The target is isopentenyl-diphosphate Delta-isomerase from Gammaproteobacteria.

Target sequence: MIEEQVILVDPQGRELGEKEKMQAHRDGDLHLAFSVLLYRNRSDQREYLMHQRALGKYHSGGLWTNTCCSHPRVGETFAQAGIRRLEEEMGITAVQQLTDIGHFVYRAELDSQLVEHELDHILVAQVDELTVSPHPDEVMAYRWWPSGELAQAVVDTPELFTAWFPQVLAETENC

Starting minibinder sequence: RLTRKEIREEAKKRLEKYKEEKGLSDKEFQKALIRALGFLFLHYEEYEDFDEAYDTFLKQYEREQ

Structure prediction before any mutation:
């Protein structure tokens, strides 16, 4: 079994090396991450492709979040990593390009003595019809969510969403 | 320390006053609230209390307007 690696960075995003994913989370090391949010236009509003994290995920199981999120591998661009994870998590193979619209840093203590400390890049694409075939170990449900309904759900029931999703939505709505 | 639900309730209360003071539309208010939740859910614990975190958010928000 190959141990998953993450890329460690300083606060300016300069790469410092790599470390096994779970150890980075135990040590609270700042590392690169990304969040993909796909959208499509309907006649009266934008819809976002959301997923519900599988219950067995190492954190935030059962919560709703953007289309996919993960960590780039050494040597991958963010777009390459996002396209790879779209296939791995969601079975989506039709996306050829992702736009990096910005990043943010956050630190959150998780259950089980883990810390999420990420420089998270937000990657977006407008899409048309997609085949979605989620991996059940990663995703327990998915939904095309109308933007107005999603915004209201985030405001009314924020506990149903991952900690980072409101920031991802806020940035995506600005572009 | 406040939960996400309590953070949402406090942020909404503060922004409702701000909406009235600045004449924000309902749509502008909802966008401001989502941006506030985006900031506060990630950074609230970095501050002494909610007031400090909210004031920091609001300064940044107003700079972006």
């Amino acid at each position: 079994m190959i141990e998953e690696q993450v890329i460690l960075v300083d606060p300016q995003g300069r790469e410092l090396g790599e470390k096994e994913k779970m150890q980075a989370h135990r040590d609270g090391d700042l590392h690169l991450a990304f969040s993909v949010l796909l959208y499509r236009n309907r006649s009266d509003q934008r819809e976002y492709l959301m997923h519900q994290r599988a219950l067995g995920k190492y954190h935030s199981g059962g919560l709703w979040t953007n289309t996919c999120c993960s960590h780039p591998r050494v040597g991958e661009t963010f777009a390459q990593a996002g396209i790879r994870r779209l296939e791995e998590e969601m079975g989506i193979t039709a996306v050829q390009q992702l736009t990096d619209i910005g990043h943010f840093v956050y630190r959150a203590e998780l259950d089980s003595q883990l810390v999420e400390h990420e420089l998270d890049h937000i990657l977006v694409a407008q899409v048309d019809e997609l085949t979605v075939s989620p991996h059940p170990d990663e995703v327990m449900a998915y939904r095309w969510w109308p933007s107005g309904e999603l915004a209201q759900a985030v405001v009314d029931t924020p506990e149903l969403f991952t900690a980072w999703f409101p920031q991802v939505l806020a940035e995506t709505e600005n572009c | 320390r406040l939960t996400r639900k309590e953070i949402r309730e406090e942020a909404k209360k503060r922004l409702e006053k701000y909406k009235e003071e600045k004449g924000l539309s309902d749509k502008e208010f909802q966008k401001a609230l989502i941006r506030a939740l985006g900031f506060l859910f990630l950074h609230y614990e970095e501050y002494e209390d909610f007031d400090e975190a909210y004031d920091t958010f609001l300064k940044q928000y107003e700079r972006e307007q």

All structures and binding changes described here are computed predictions, not laboratory measurements.

## Step 1: Positions 4, 33 and 37

With the swaps R4Y, L33F and L37R, the binder is predicted to bind far worse than the starting design. That design remains the reference, the best so far and the basis for each step until bettered. Its R4, in helix 1, hydrogen-bonds to the backbone of target F161, while in helix 2, L33 rests on target V155 and L37 grazes V154, V155 and P166. The variant has no reliable placement. A charge beside that nonpolar patch may be costly, but the swaps cannot be judged separately.

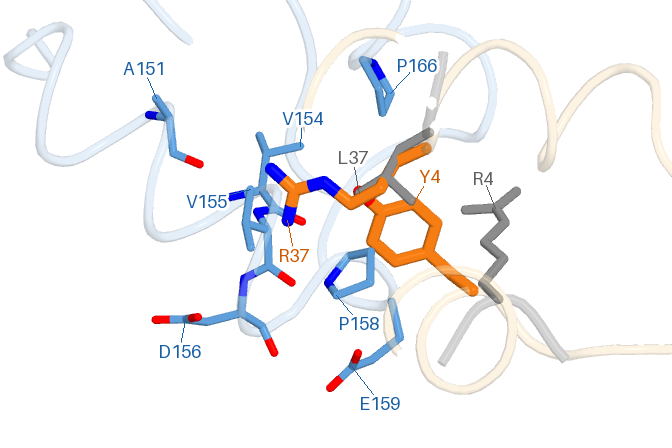
R4Y and L37R overlaid on the reference pose near target V155, P158 and P166, with old side chains gray, new ones orange and target residues blue. Only one of the repeated predictions is pictured each time, with dashes for its possible hydrogen bonds; the text counts only contacts that most of the models share.

## Step 2: Tryptophan at 4

R4W alone is predicted to bind far worse. The arginine lies against target A163 and donates a hydrogen bond to the F161 backbone in the same loop. With tryptophan, no dependable pose emerges, which suggests that a broad, rigid ring cannot replace a flexible chain with a charged tip.

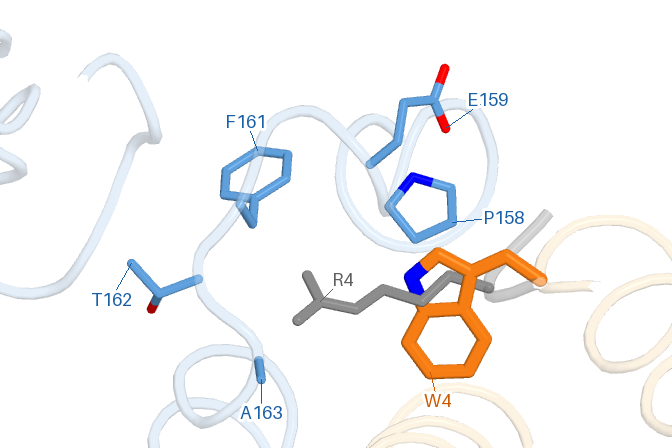
R4W beside target P158, F161 and A163.

## Step 3: Positions 30, 37 and 42

Combining Q30T, L37F and L42M in helix 2 makes predicted binding much worse. T30 keeps target A151 but loses the hydrogen bond to Q152. M42 retains target F104, Y106 and W164 while giving up A163 and Q167, and binder R8 loses its bond to the V155 backbone. F37 adds packing against target V155, P158 and P166, apparently without making up for the other changes.

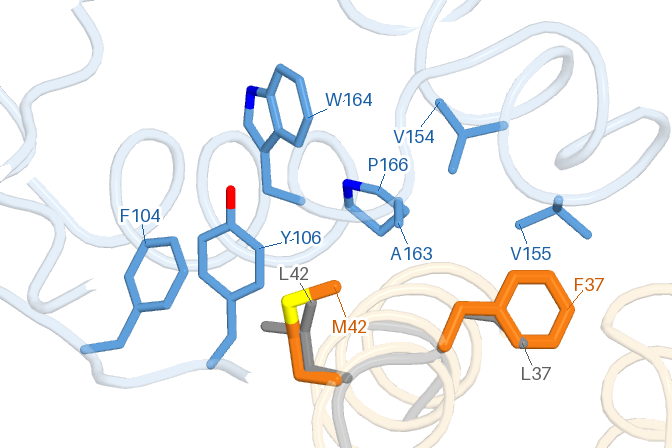
L42M and L37F with target F104, Y106, V155 and P166.

## Step 4: Positions 4, 34 and 42

The variant carrying R4K, I34E and L42Y is predicted to bind far worse. In the reference, binder I34 sits against target A151, L169 and A170, and L42 against the strand residues F104 and Y106. The variant cannot be placed with confidence. Burying glutamate on a nonpolar surface is a plausible cause, though this step does not isolate it.

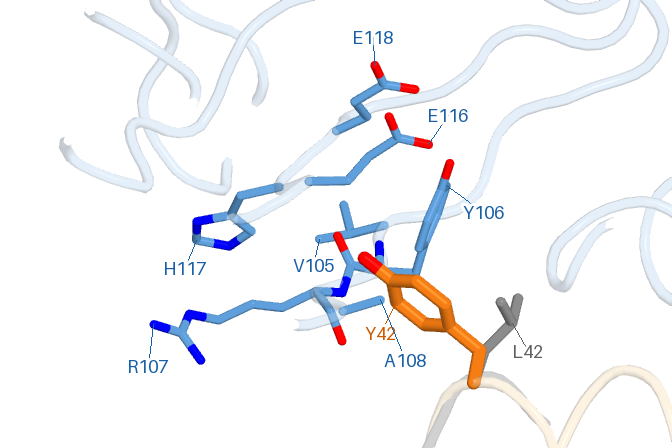
L42Y superimposed on the reference pose near target V105, Y106 and R107.

## Step 5: Tyrosine at 30

For Q30Y, the prediction is much worse binding. Like the glutamine, the tyrosine touches target A151 and hydrogen-bonds to Q152, now through that residue's backbone. Binder L37 even gains contact with target V155. These contacts do not explain the decline.

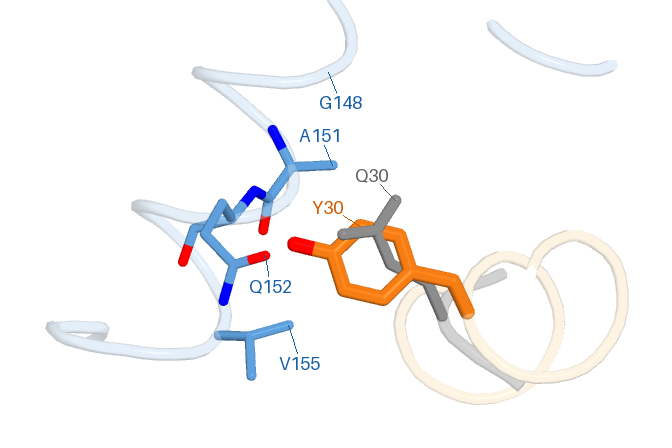
Q30Y next to target A151, Q152 and V155.

## Step 6: Alanine at 34

I34A, a single swap in helix 2, is predicted to bind far worse. Isoleucine spans target A151, L169 and A170, and trimming it to a methyl group leaves the complex without a trustworthy pose. The larger side chain probably anchors the binder by filling the space between these helical residues and excluding water.

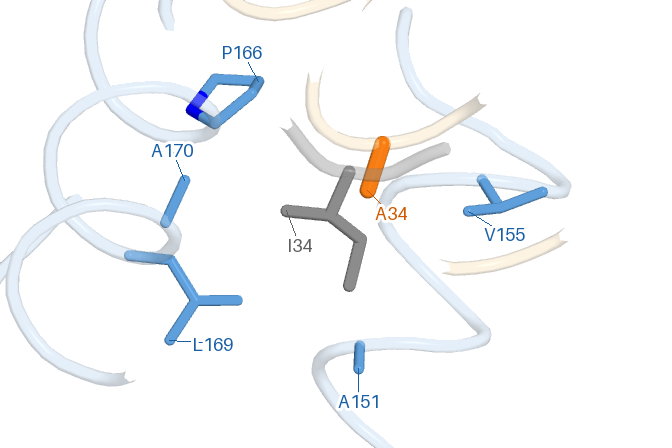
I34A among target A151, L169 and A170.

## Step 7: Arginine at 5

The swap K5R is predicted to bind better, and the variant becomes the reference. The lysine in helix 1 has no lasting contact with the target. Arginine lies along target E159, forms a salt bridge with it and hydrogen-bonds to the D156 backbone, while binder R4 gains contact with P158. Since the charge is unchanged, the benefit likely comes from arginine's longer reach and its ability to donate hydrogen bonds in several directions.

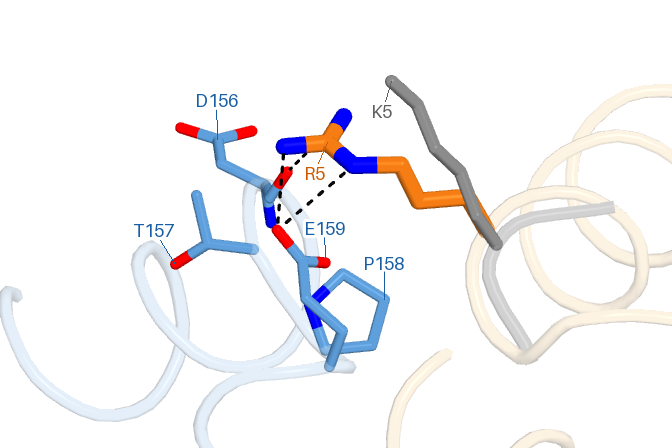
K5R with target D156, P158 and E159.

## Step 8: Positions 4, 37 and 42

Together, R4L, L37Y and L42I are predicted to bind far worse than the new reference. Y37 settles against target V155 and P166, but I42 loses A163, and L4, which has no side-chain hydrogen-bond donor, makes no stable contact. The salt bridge to target E159 passes from binder R5 to R8. R8 also loses its bond to the V155 backbone, and I34 its contact with V154, suggesting a disturbance across both binder helices.

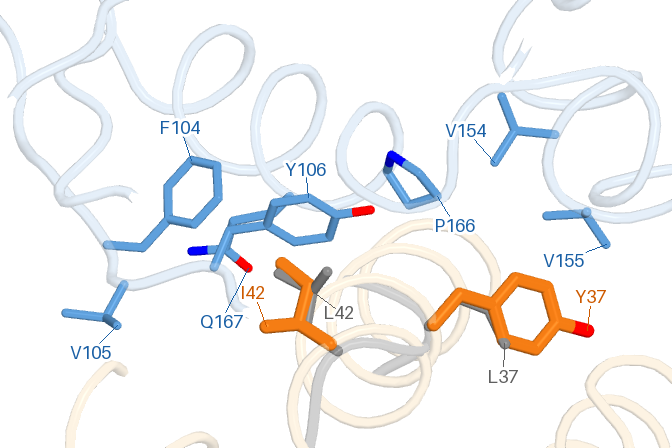
L42I and L37Y near target F104, Y106, V155 and P166.

## Step 9: Positions 8, 33 and 34

Predicted binding is far worse with R8I, L33M and I34V. In helix 1, I8 still touches target P158 but cannot make arginine's hydrogen bonds to the V155 and D156 backbone. M33 keeps target V155, whereas the shorter V34 loses V154 and V155. Binder L42 also loses target A163. The lost bonds and thinner packing may both matter, despite a new bond from binder Q30 to the G148 backbone.

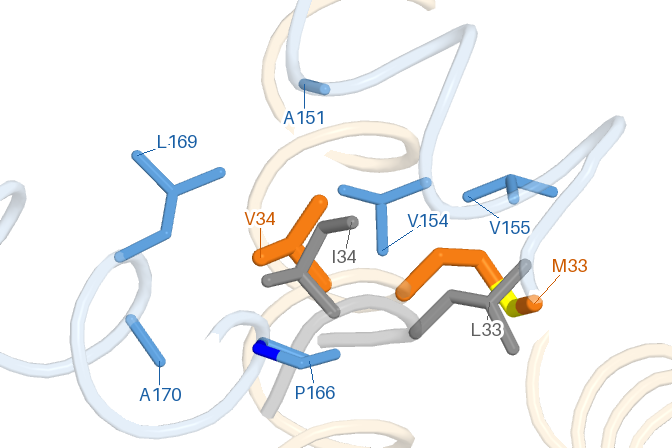
I34V and L33M against target A151, V155, L169 and A170.

## Step 10: Lysine at 4

On its own, R4K is predicted to bind worse. Arginine contacts target P158 and A163 and bonds to the F161 backbone, while lysine only brushes these residues, although binder L37 gains contact with V155. Positive charge alone appears insufficient: in this setting, the shorter side chain does not engage the loop.

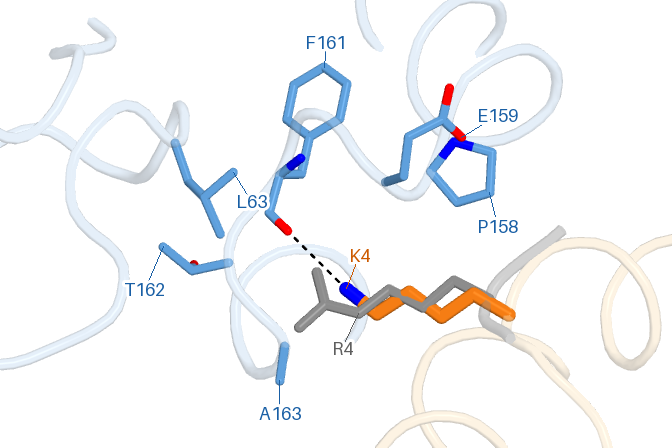
R4K facing target P158, F161 and A163.

## Step 11: Positions 35, 37 and 41

R35L, L37F and F41L yield a design predicted to bind much worse. The reference's R35 touches target A170 and pairs with E171, and its F41 lies across P158 and P166. No convincing pose remains after these helix 2 swaps. Proline rings make good partners for aromatic side chains, so losing F41 may contribute, but its share is unknown.

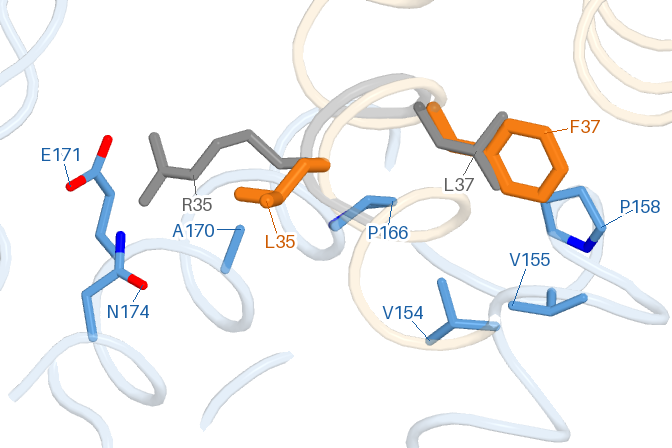
R35L and L37F with target V155, P166, A170 and E171.

## Step 12: Positions 30, 35 and 38

A binder with Q30V, R35N and G38T is predicted to bind far worse. The swaps remove the groups that bond to target Q152 and E171, and add a branched side chain where glycine skirts P166 and Q167. Crowding at position 38 is one possible explanation, but the variant's placement is too uncertain to tell.

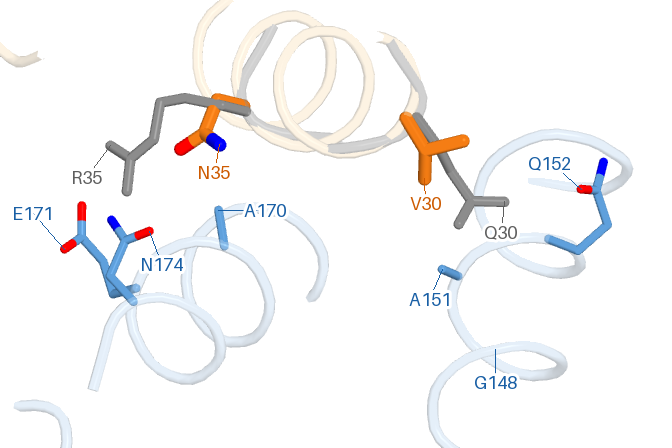
Q30V and R35N laid over the reference pose near target A151, Q152, A170 and E171.

## Step 13: Positions 4, 8 and 35

Introducing R4Q, R8I and R35Y leads to far worse predicted binding. Q4 keeps only target P158, I8 offers only nonpolar contact with V155 and P158, and Y35 touches A170 and N174 without the E171 salt bridge. Binder Q30 loses its bond to target Q152, while K31 and the F39 backbone gain bonds to N174 and Q167, respectively. These gains seem a poor exchange for helix 1's hydrogen bonds to the target backbone.

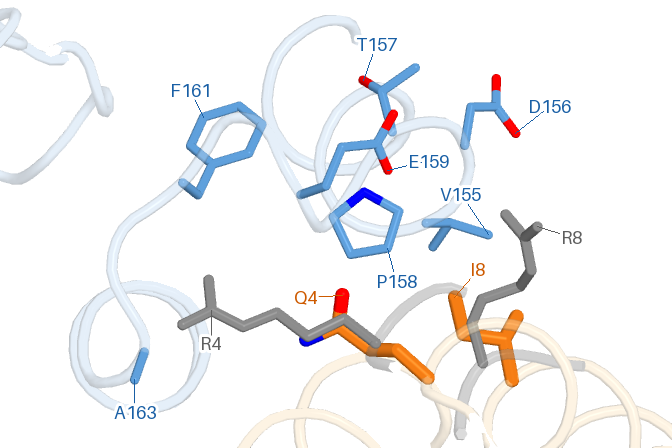
R4Q and R8I beside target V155, D156, P158 and F161.

## Step 14: Lysine at 35

R35K is predicted to bind about as well as the reference, which stays in place. Lysine gives up the packing against target A170 and the salt bridge to E171, and merely skims A170 and N174. That salt bridge therefore seems to contribute little, at least while the position stays positively charged.

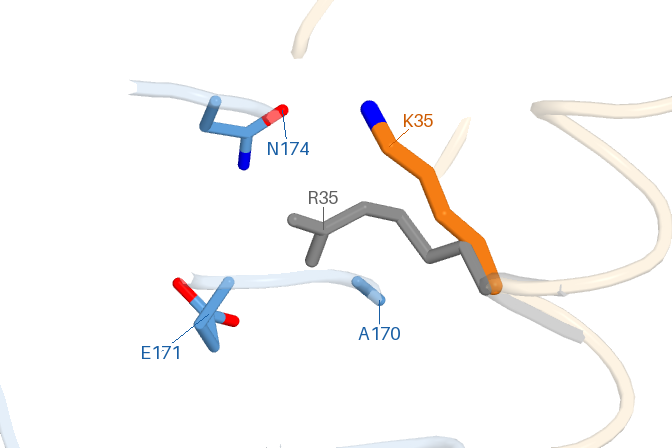
R35K near target A170, E171 and N174.

## Step 15: Positions 4, 5 and 35

With R4I, R5E and R35I, the design is predicted to bind far worse. The replaced arginines bond to the target's F161 and D156 backbone and to the acidic E159 and E171, and without them no reliable arrangement is found. Repulsion between binder E5 and target E159 is a reasonable suspect, alongside the lost hydrogen-bond donor at position 4.

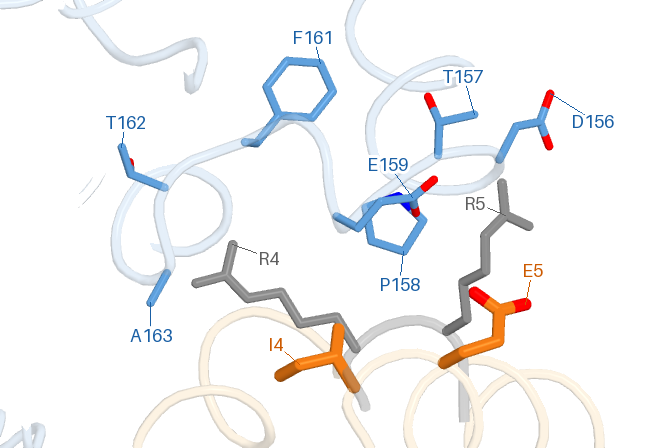
R4I and R5E overlaid on the reference pose by target D156, E159 and F161.

## Step 16: Positions 4, 30 and 33

The combination of R4K, Q30V and L33M is predicted to bind better and is carried forward as the reference. K4 now bonds to the backbone of target F161 and lies against P158, E159 and A163. V30 keeps target A151 without the Q152 hydrogen bond, M33 keeps V155, and binder F41 gains A163.

Because R4K alone is unfavorable in step 10, its effect appears to depend on the other swaps. The helix 2 changes may seat the binder so that lysine can reach the loop, but neither is tested alone.

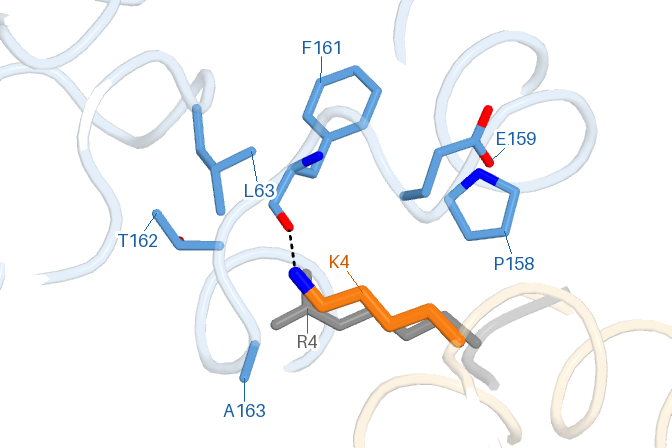
R4K with target P158, E159, F161 and A163.

## Step 17: Positions 4, 33 and 42

Against this reference, K4W, M33I and L42D are predicted to bind far worse. The swaps replace the donor to the target's F161 backbone, the methionine on V155 and the leucine on F104 and Y106, and no credible pose results. Tryptophan at position 4 is already unfavorable in step 2, and aspartate probably suits the aromatic patch poorly.

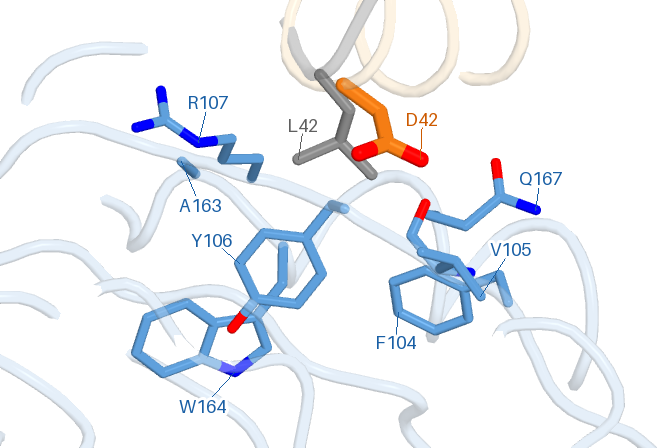
L42D superimposed on the reference pose near target F104, Y106 and A163.

## Step 18: Positions 5, 30 and 38

The prediction for R5S, V30T and G38I is much worse binding. Serine cannot reproduce the salt bridge to target E159, threonine brings a hydroxyl beside A151, and isoleucine adds bulk near P166 and Q167. Any of these might contribute, and the variant's position on the target is unresolved.

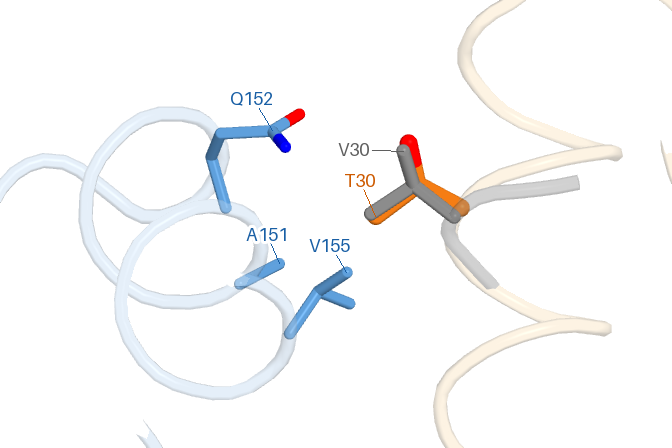
V30T beside target A151, Q152 and V155.

## Step 19: Positions 30, 37 and 42

V30Y, L37F and L42V together are predicted to bind far worse. Rings replace the valine on target A151 and the leucine near V155 and P166, while a shorter side chain replaces the leucine on F104 and Y106. The pose is too uncertain to separate the effects, though tyrosine at position 30 is also unfavorable in step 5.

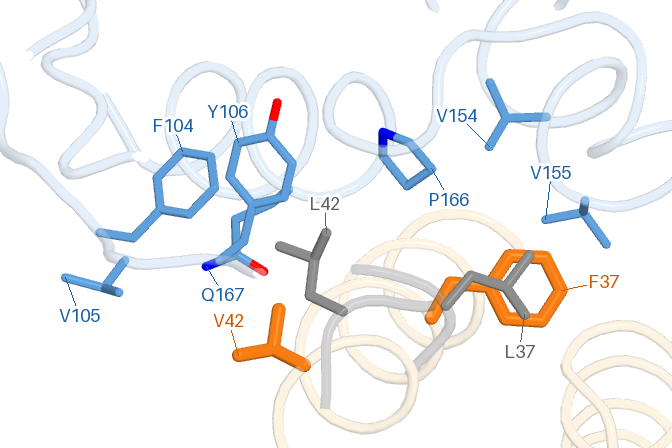
L42V and L37F with target F104, Y106, V155 and P166.

## What the predictions favor

The best design comes from step 16 and carries R4K, K5R, Q30V and L33M. It is predicted to bind far better than the start, with a confidently modelled interface.

Final sequence: RLTKREIREEAKKRLEKYKEEKGLSDKEFVKAMIRALGFLFLHYEEYEDFDEAYDTFLKQYEREQ

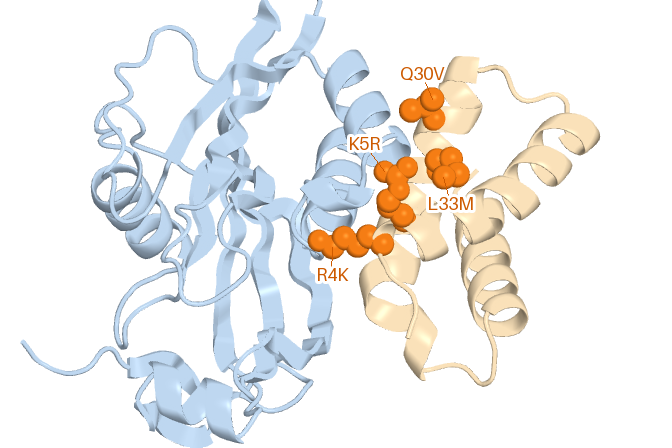
The final complex, with the target pale blue, the binder pale orange and side chains that differ from the start shown as orange spheres.

On binder helix 1, the predictions favor long, positively charged hydrogen-bond donors. R5 pairs with target E159, and R8 bonds to the V155 and D156 backbone. Position 4 reaches the F161 backbone with arginine, or with lysine when V30 and M33 accompany it.

On helix 2, they favor nonpolar side chains of fitting size: V30 on target A151, M33 on V155, I34 between A151, V154, V155, L169 and A170, F41 across P158, A163 and P166, and L42 on F104 and Y106. Binder position 35 accepts arginine or lysine, and the salt bridge to target E171 appears dispensable.

The clearest things to avoid are tryptophan at binder position 4, tyrosine at 30 and alanine at 34. The predictions also disfavor acids at 5, 34 or 42, larger side chains at 37 or 38, and replacing R8, F41 or L42, although that evidence comes only from combined swaps.